Variants of a minibinder against a SWIM-type domain-containing protein

The site on this SWIM-type domain-containing protein from Chloroflexota posed a mixed chemical problem. It presented a strand edge with backbone groups available for hydrogen bonding, a patch of aromatic and aliphatic side chains, and several lysines and arginines. A 72-residue minibinder met this surface mainly with its first strand and first helix.

The target sequence was: MLDYAGKIAKAKKYAQERERFRFTQFSVTFSGDNNPHTINFDNGVFHCDCEFFLMHRWCCHTRALEMVLEKMLPETVPA

The starting binder was: LANEMEMTLFTEESTEDEAEAGIMVAIEQLAEWFAPDYELEIKYEASVKFKDGKYKIFLEIKMKKLKKKKHG

Predicted starting complex, target first:
């Protein structure tokens, strides 16, 4: 039985072995006072509702998520 | 910019230990990405099912910015 500190230590160990995890789908919504934005990822395909993404098919939000989740995603497909 | 983040996430793992670790890794990585300079209120719910020889995890995470962290 792992206590809370033990679970954190295990998570840090596994974070160095990113290929062990596979995040296949996610939806992220940023909100607050104004201009909420939603990012979606489904088996390699990113989408963001920001104007830059709609125009260029990439944006800082999708690039950041690719970096944060590096090696833990299925093969990405150009949007 | 944003004060709150909501995320739903699907992942598949081979063992129960990897499923638990995956949840914790996701939470830590997202918190550091979303607001490294803030104290956060973090809530999550996870549904775990075993199917087709794998643990299938549906995770819902909500993070809300509280106070900025002090560094001095």
């Amino acid at each position: 039985m792992l206590d809370y500190a033990g679970k954190i230590a295990k998570a840090k160990k596994y974070a160095q072995e990113r290929e062990r995890f596979r995040f296949t789908q996610f939806s992220v919504t940023f909100s607050g006072d104004n201009n909420p934005h939603t990012i979606n990822f489904d088996n390699g395909v990113f989408h963001c509702d920001c104007e830059f993404f709609l125009m260029h098919r990439w944006c800082c939000h999708t690039r950041a998520l690719e970096m944060v989740l590096e090696k833990m995603l299925p093969e990405t497909v150009p949007a | 910019l944003a004060n709150e983040m909501e995320m739903t996430l699907f992942t598949e793992e081979s063992t129960e230990d990897e499923a638990e670790a995956g949840i914790m890794v996701a939470i830590e990585q997202l918190a550091e990405w979303f607001a490294p300079d803030y104290e956060l209120e973090i809530k999550y719910e996870a549904s775990v099912k075993f199917k087709d020889g794998k643990y299938k995890i549906f995770l819902e995470i909500k993070m809300k910015k509280l106070k900025k962290k002090k560094h001095g």

All structures, gains, losses and neutral effects described here were computed rather than measured. Each variant carried a mutation in the binder and was compared with the parent sequence, meaning the best design up to that point.

Predicted affinity for the Asn3Asp variant stayed about the same. Asn3, at the beginning of the binder's first strand, formed a backbone hydrogen bond with target Ser31, and aspartate kept it. Because that pairing used main-chain atoms, it was probably indifferent to the exchange of an amide for a carboxylate. Binder Glu20 also came to rest against target Lys7, without evident benefit. The mutation was not kept.

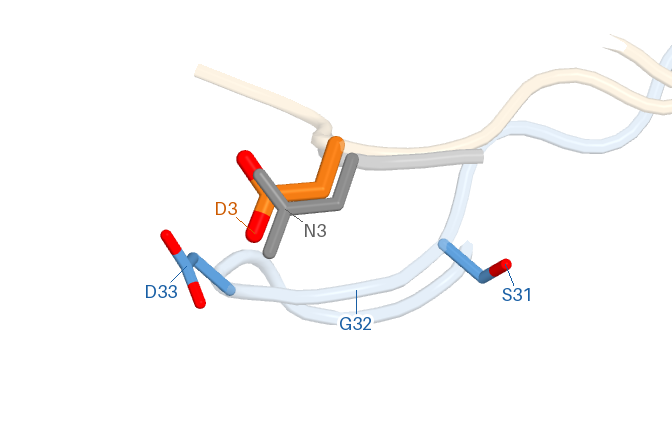
Asn3Asp is shown with the old side chain in gray, the new one in orange, and target Ser31, Gly32 and Asp33 in blue. The close-ups each come from a single predicted structure, whose polar contacts are dashed; a bond that most other predictions lack is treated as absent in the text.

Gln29Asp was evaluated next, and the resulting binder was predicted to hold the target about as tightly as the parent sequence. Gln29, in the binder's first helix, was hydrogen-bonded to target Arg18, and aspartate turned that link into a salt bridge. The cost of stripping water from the charged groups may have offset their attraction. The parent sequence remained in place.

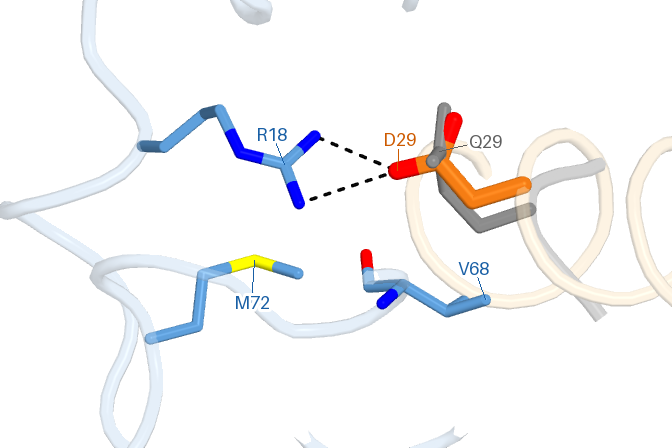
Gln29Asp is shown with target Arg18, Val68 and Met72.

For Phe34Gln, computed affinity diminished relative to the parent sequence. Phe34 in the binder's helix had rested against target Phe30. The glutamine variant could not be placed reliably on the target, so its contacts were unknown. A plausible explanation was that a polar amide made a poor substitute for an aromatic ring beside a hydrophobic partner. Phenylalanine stayed.

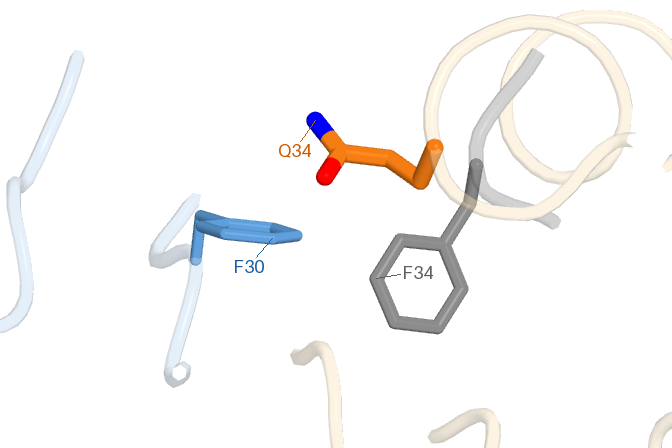
Phe34Gln is shown with target Phe30.

Glu13His made little difference to modelled binding. Glu13, in the binder's first strand, lay against target Phe21, as did histidine. Elsewhere, binder Asn3 gained a hydrogen bond to the backbone of target Gly32, and binder Asp17 and Ala21 settled against target Lys10 and Ala11, respectively. Binder Thr11 lost its hydrogen bond to the backbone of target Arg22. These shifts brought no net advantage, and the mutation was set aside.

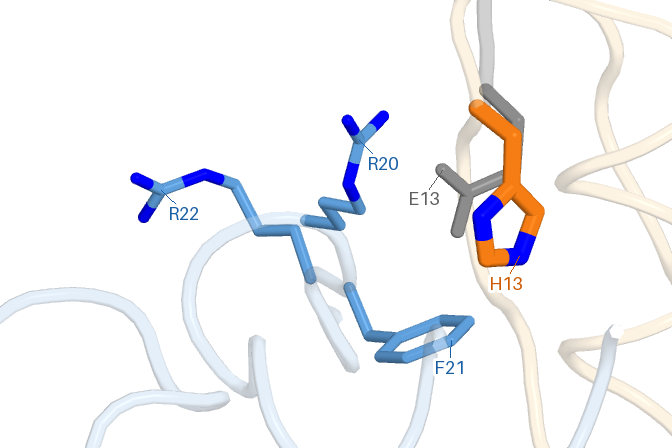
Glu13His is shown with target Arg20, Phe21 and Arg22.

In silico, Trp33Phe did not appreciably alter affinity for the target. Trp33 reached from the binder's helix to target Phe30, Ala64, Leu65 and Val68. Phenylalanine lost the contact with Leu65 but preserved the others, suggesting that a smaller aromatic ring covered enough of this hydrophobic patch. The parent sequence kept tryptophan.

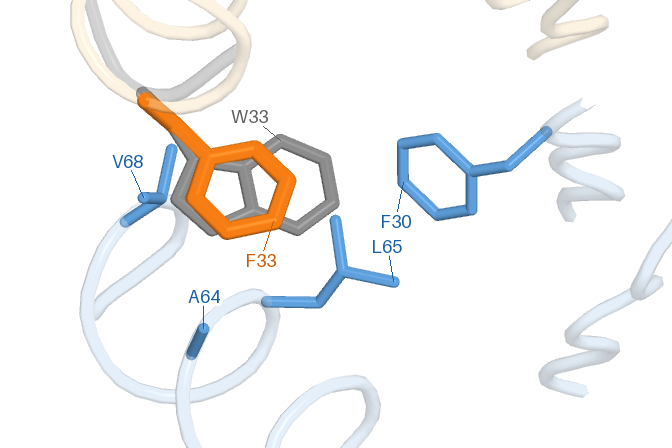
Trp33Phe is shown with target Phe30, Ala64, Leu65 and Val68.

Predicted affinity for the Thr8Leu variant was essentially unchanged. Thr8, in the binder's first strand, paired through its backbone with target Ser27. Leucine maintained the pairing and also leaned against that serine, while the salt bridge between binder Glu20 and target Lys7 disappeared. A small polar residue probably offered leucine little hydrophobic surface to bury. The mutation was not carried forward.

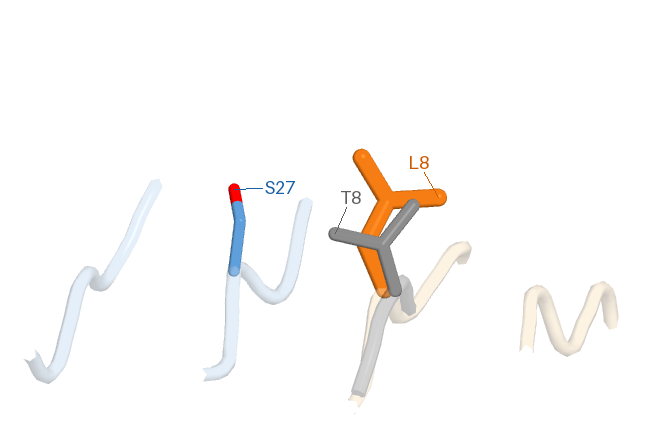
Thr8Leu is shown with target Ser27.

When Glu13Ala was evaluated, the result was a tighter predicted binder than the parent sequence. Glutamate had lain against target Phe21, whereas alanine made no persistent contact with the target. Binder Asn3 gained a hydrogen bond to the backbone of target Gly32, but this had also happened with histidine, which removed the negative charge too and brought no improvement. The small size of alanine may therefore have mattered, although the contacts did not establish a cause. This variant became the parent sequence.

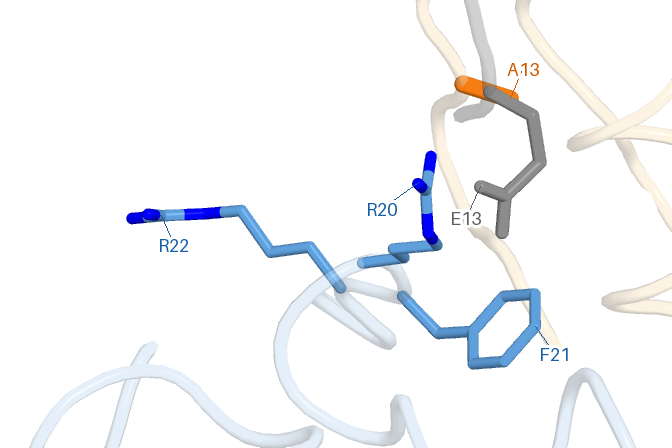
Glu13Ala is shown with target Arg20, Phe21 and Arg22.

With Val25Arg, computed affinity fell far below that of the parent sequence. Val25, in the binder's helix, had nestled against target Ala15 and Phe21. No dependable bound arrangement emerged for the arginine variant, so new contacts could not be assigned. A long, charged side chain was probably hard to accommodate where a compact nonpolar one had fitted. The mutation was rejected.

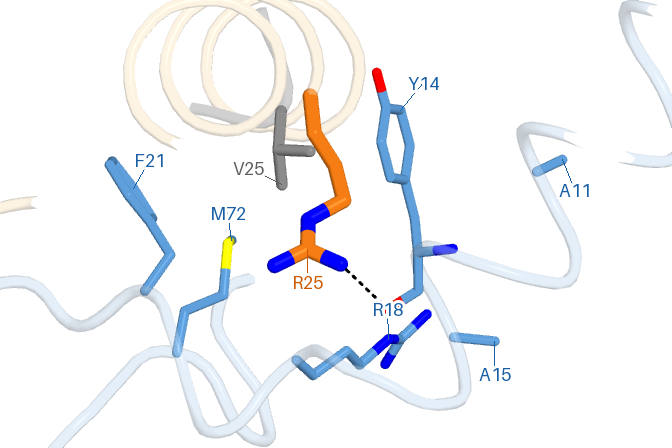
Val25Arg is shown with target Ala11, Tyr14, Ala15, Arg18, Phe21 and Met72.

Gln29Ser left modelled binding much as it was. The shorter serine gave up the hydrogen bond from the binder's helix to target Arg18 and only grazed target Arg18 and Val68. This suggested that the bond contributed little overall, as is common for polar groups that can bond equally well to water. The parent sequence was unchanged.

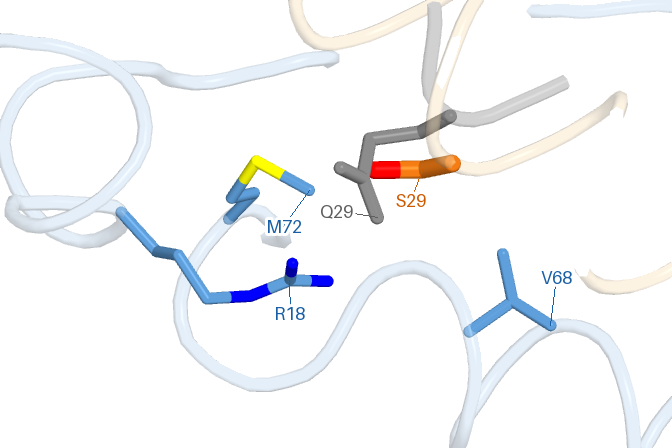
Gln29Ser is shown with target Arg18, Val68 and Met72.

In silico, Glu18Tyr lowered affinity for the target. Glu18, in the binder's helix, had formed a salt bridge with target Arg20. Tyrosine instead lay against target Tyr14, Arg20 and Phe21 and hydrogen-bonded to target Glu17 and Arg20. The broader contact apparently failed to make up for losing the charge pair or for fitting in a bulky ring. Glutamate was retained.

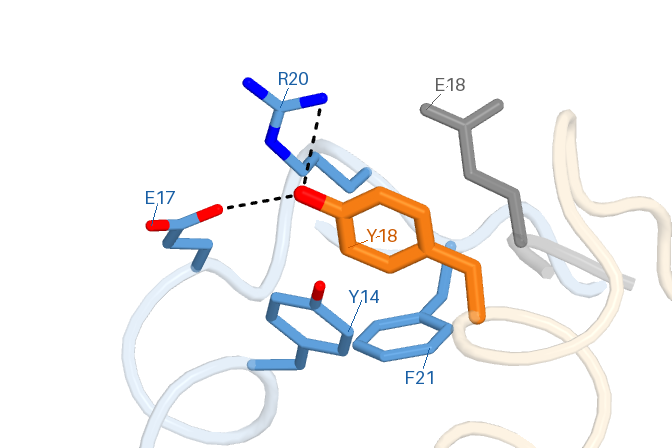
Glu18Tyr is shown with target Tyr14, Glu17, Arg20 and Phe21.

Predicted affinity for the Gln29Ala variant stayed about level. Alanine could not reproduce the hydrogen bond from glutamine to target Arg18 and only brushed target Val68. Elsewhere, binder Phe10 lost its close packing with target Gln25. As with serine, the hydrogen bond seemed dispensable, but the mutation offered no gain over this parent sequence, which stayed in place.

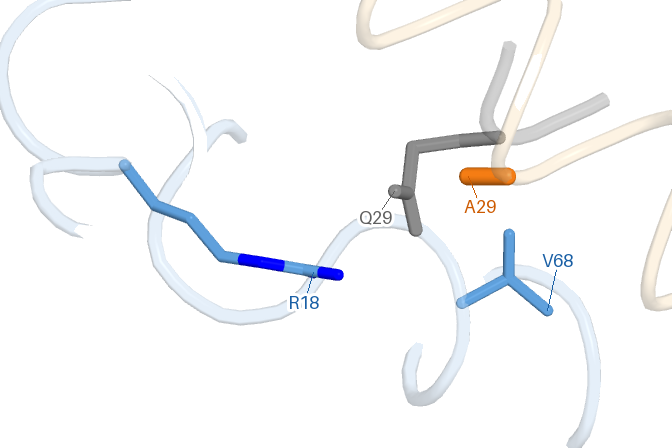
Gln29Ala is shown with target Arg18 and Val68.

Thr11Gly was evaluated next, and the resulting binder was expected to bind more tightly than the parent sequence. Thr11, in the binder's first strand, had hydrogen-bonded to the backbone of target Arg22 and rested against target Phe23. Glycine made only glancing contact with target Arg22, Phe23 and Thr24. However, binder Glu12, Ala13 and Glu18 gained packing against target Thr24, Phe21 and Arg20, respectively. Removing the branched side chain, or freeing the backbone, may have let the surrounding residues settle closer. The mutation joined Glu13Ala in the parent sequence.

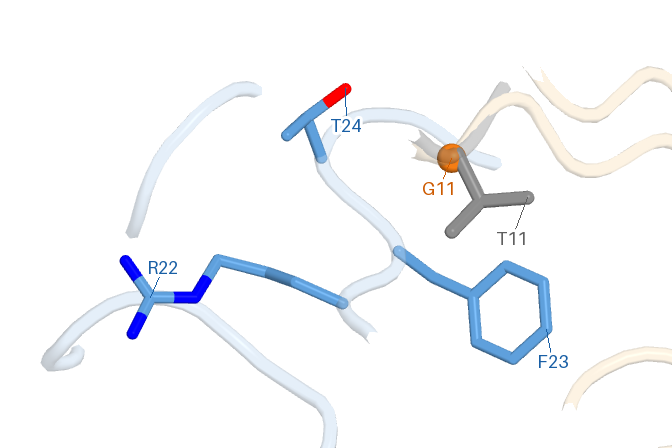
Thr11Gly is shown with target Arg22, Phe23 and Thr24.

For Ile23Val, the computed affinity of the parent sequence was largely retained. Both isoleucine and valine at this position in the binder's helix had only marginal contact with target Phe23, so trimming a carbon probably changed little at the interface. The mutation was not adopted.

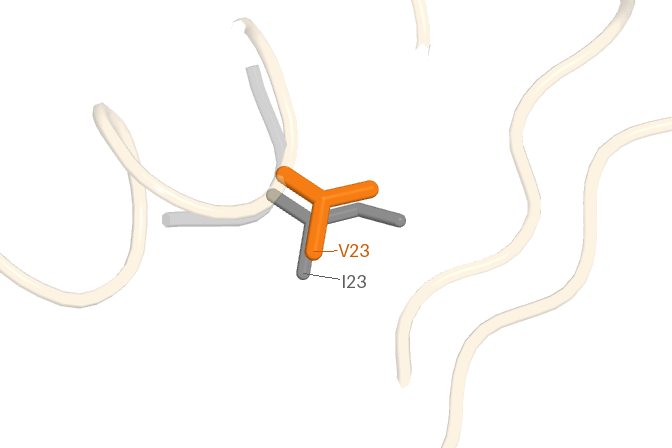
Ile23Val is shown with no target residue near enough to be drawn.

Gln29Ala, now made in the parent sequence carrying Thr11Gly/Glu13Ala, made predicted binding stronger. Here glutamine had both hydrogen-bonded to target Arg18 and pressed against it, while alanine only skimmed target Arg18 and Val68. Binder Glu12 also lost its packing against target Thr24, so the contacts did not explain the gain. Since the same mutation had been neutral before Thr11Gly, its effect may have depended on how the binder was seated. This variant became the parent sequence.

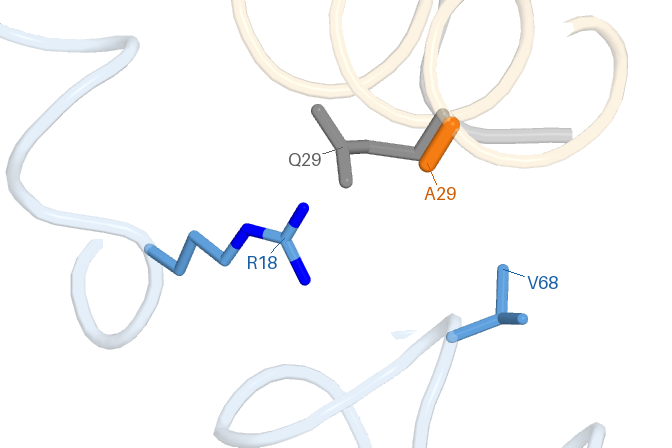
Gln29Ala is shown beside target Arg18 and Val68.

In silico, Val25Tyr sharply lowered affinity for the target. Binder Val25 had sat among target Ala15, Arg18, Phe21 and Met72. Tyrosine kept Ala15 and Met72 but exchanged Arg18 and Phe21 for target Ala11 and Lys12. Binder Ala26 and Glu28 gained contact with target Met72 and Ile8, respectively, while binder Ile57 came away from target Phe23. Together with the arginine result, this suggested that the space was too small for a large side chain and that the ring displaced the helix. Valine stayed.

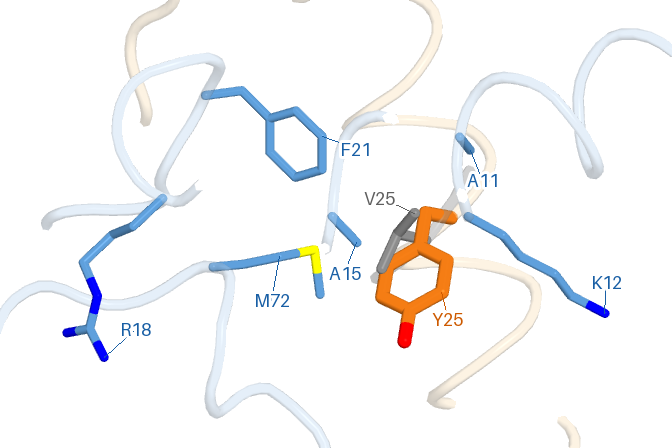
Val25Tyr is shown with target Ala11, Lys12, Ala15, Arg18, Phe21 and Met72.

Predicted affinity for the Phe10His variant remained about the same. Phe10, in the binder's first strand, paired through its backbone with target Thr24 and Gln25 and lay against Gln25. Histidine preserved all of this and added a hydrogen bond to Gln25. The backbone pairing probably mattered more than the choice of ring, and the mutation was not kept.

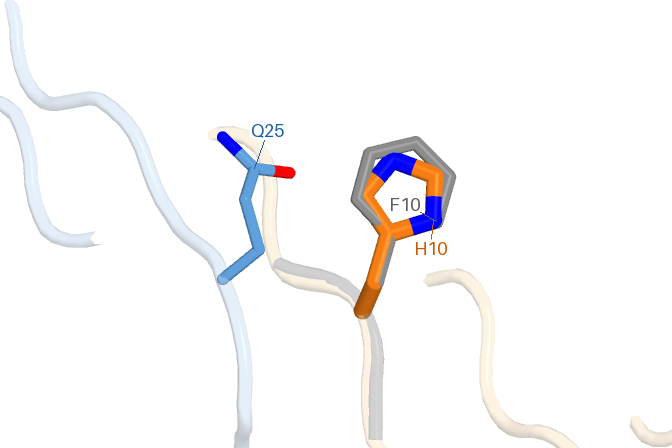
Phe10His is shown with target Gln25.

When Gly22Thr was evaluated, the result was a far looser predicted binder than the parent sequence. Gly22, in the binder's helix, had scarcely met target Phe21 and Phe23, whereas threonine pressed against both. Binder Ser14 gained a backbone hydrogen bond with target Arg20, but binder Asp17, Ala21 and Val25 lost their packing against target Lys10, Tyr14 and Ala15, respectively. The branched side chain probably acted as a wedge, holding the helix off the target. The mutation was rejected.

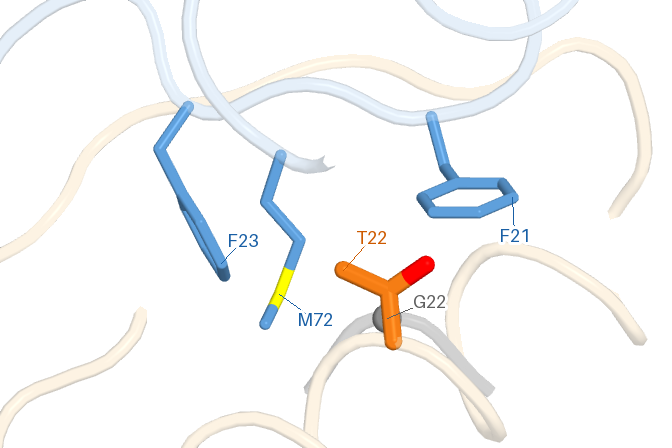
Gly22Thr is shown with target Phe21, Phe23 and Met72.

The best design overall carried Thr11Gly/Glu13Ala/Gln29Ala and was predicted to bind far better than the starting binder. Its sequence was: LANEMEMTLFGEASTEDEAEAGIMVAIEALAEWFAPDYELEIKYEASVKFKDGKYKIFLEIKMKKLKKKKHG

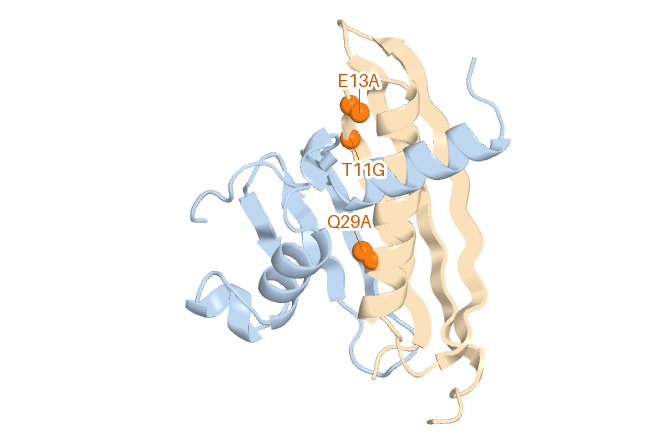
The whole final complex is shown with the target in pale blue, the binder in pale orange, and the side chains that differ from the start as orange spheres.

The final interface was modelled with confidence, and the predictions favored a binder that combined strand pairing with a closely seated helix. Binder Asn3, Glu4, Glu6, Thr8, Phe10 and Glu12 paired through their backbones with the target stretch from Arg22 to Ser31, and the substitutions tried at positions 3, 8 and 10 mattered little. Nonpolar binder residues Met5, Met7 and Leu9 covered target Phe23, Phe26, Val28 and Phe30. Binder Ala26 and Ile57 also met target Phe23, and binder Leu30 met target Leu69, although none of these nonpolar positions was varied.

Along the binder's helix, the predictions favored a compact hydrophobic residue at position 25, an aromatic ring at 33, where tryptophan and phenylalanine both served, and phenylalanine at 34 against target Phe30. They also favored glutamate at 18 opposite target Arg20, beside an untested salt bridge from binder Asp17 to target Lys10. Small residues were preferred at several binder positions: glycine at 11 and 22, alanine at 13, and alanine at 29 once Gly11 was present. The changes to avoid, by these predictions, were added bulk at 22 or 25, a polar replacement for the ring at 34, and trading the charge pair at 18 for a bulky aromatic side chain.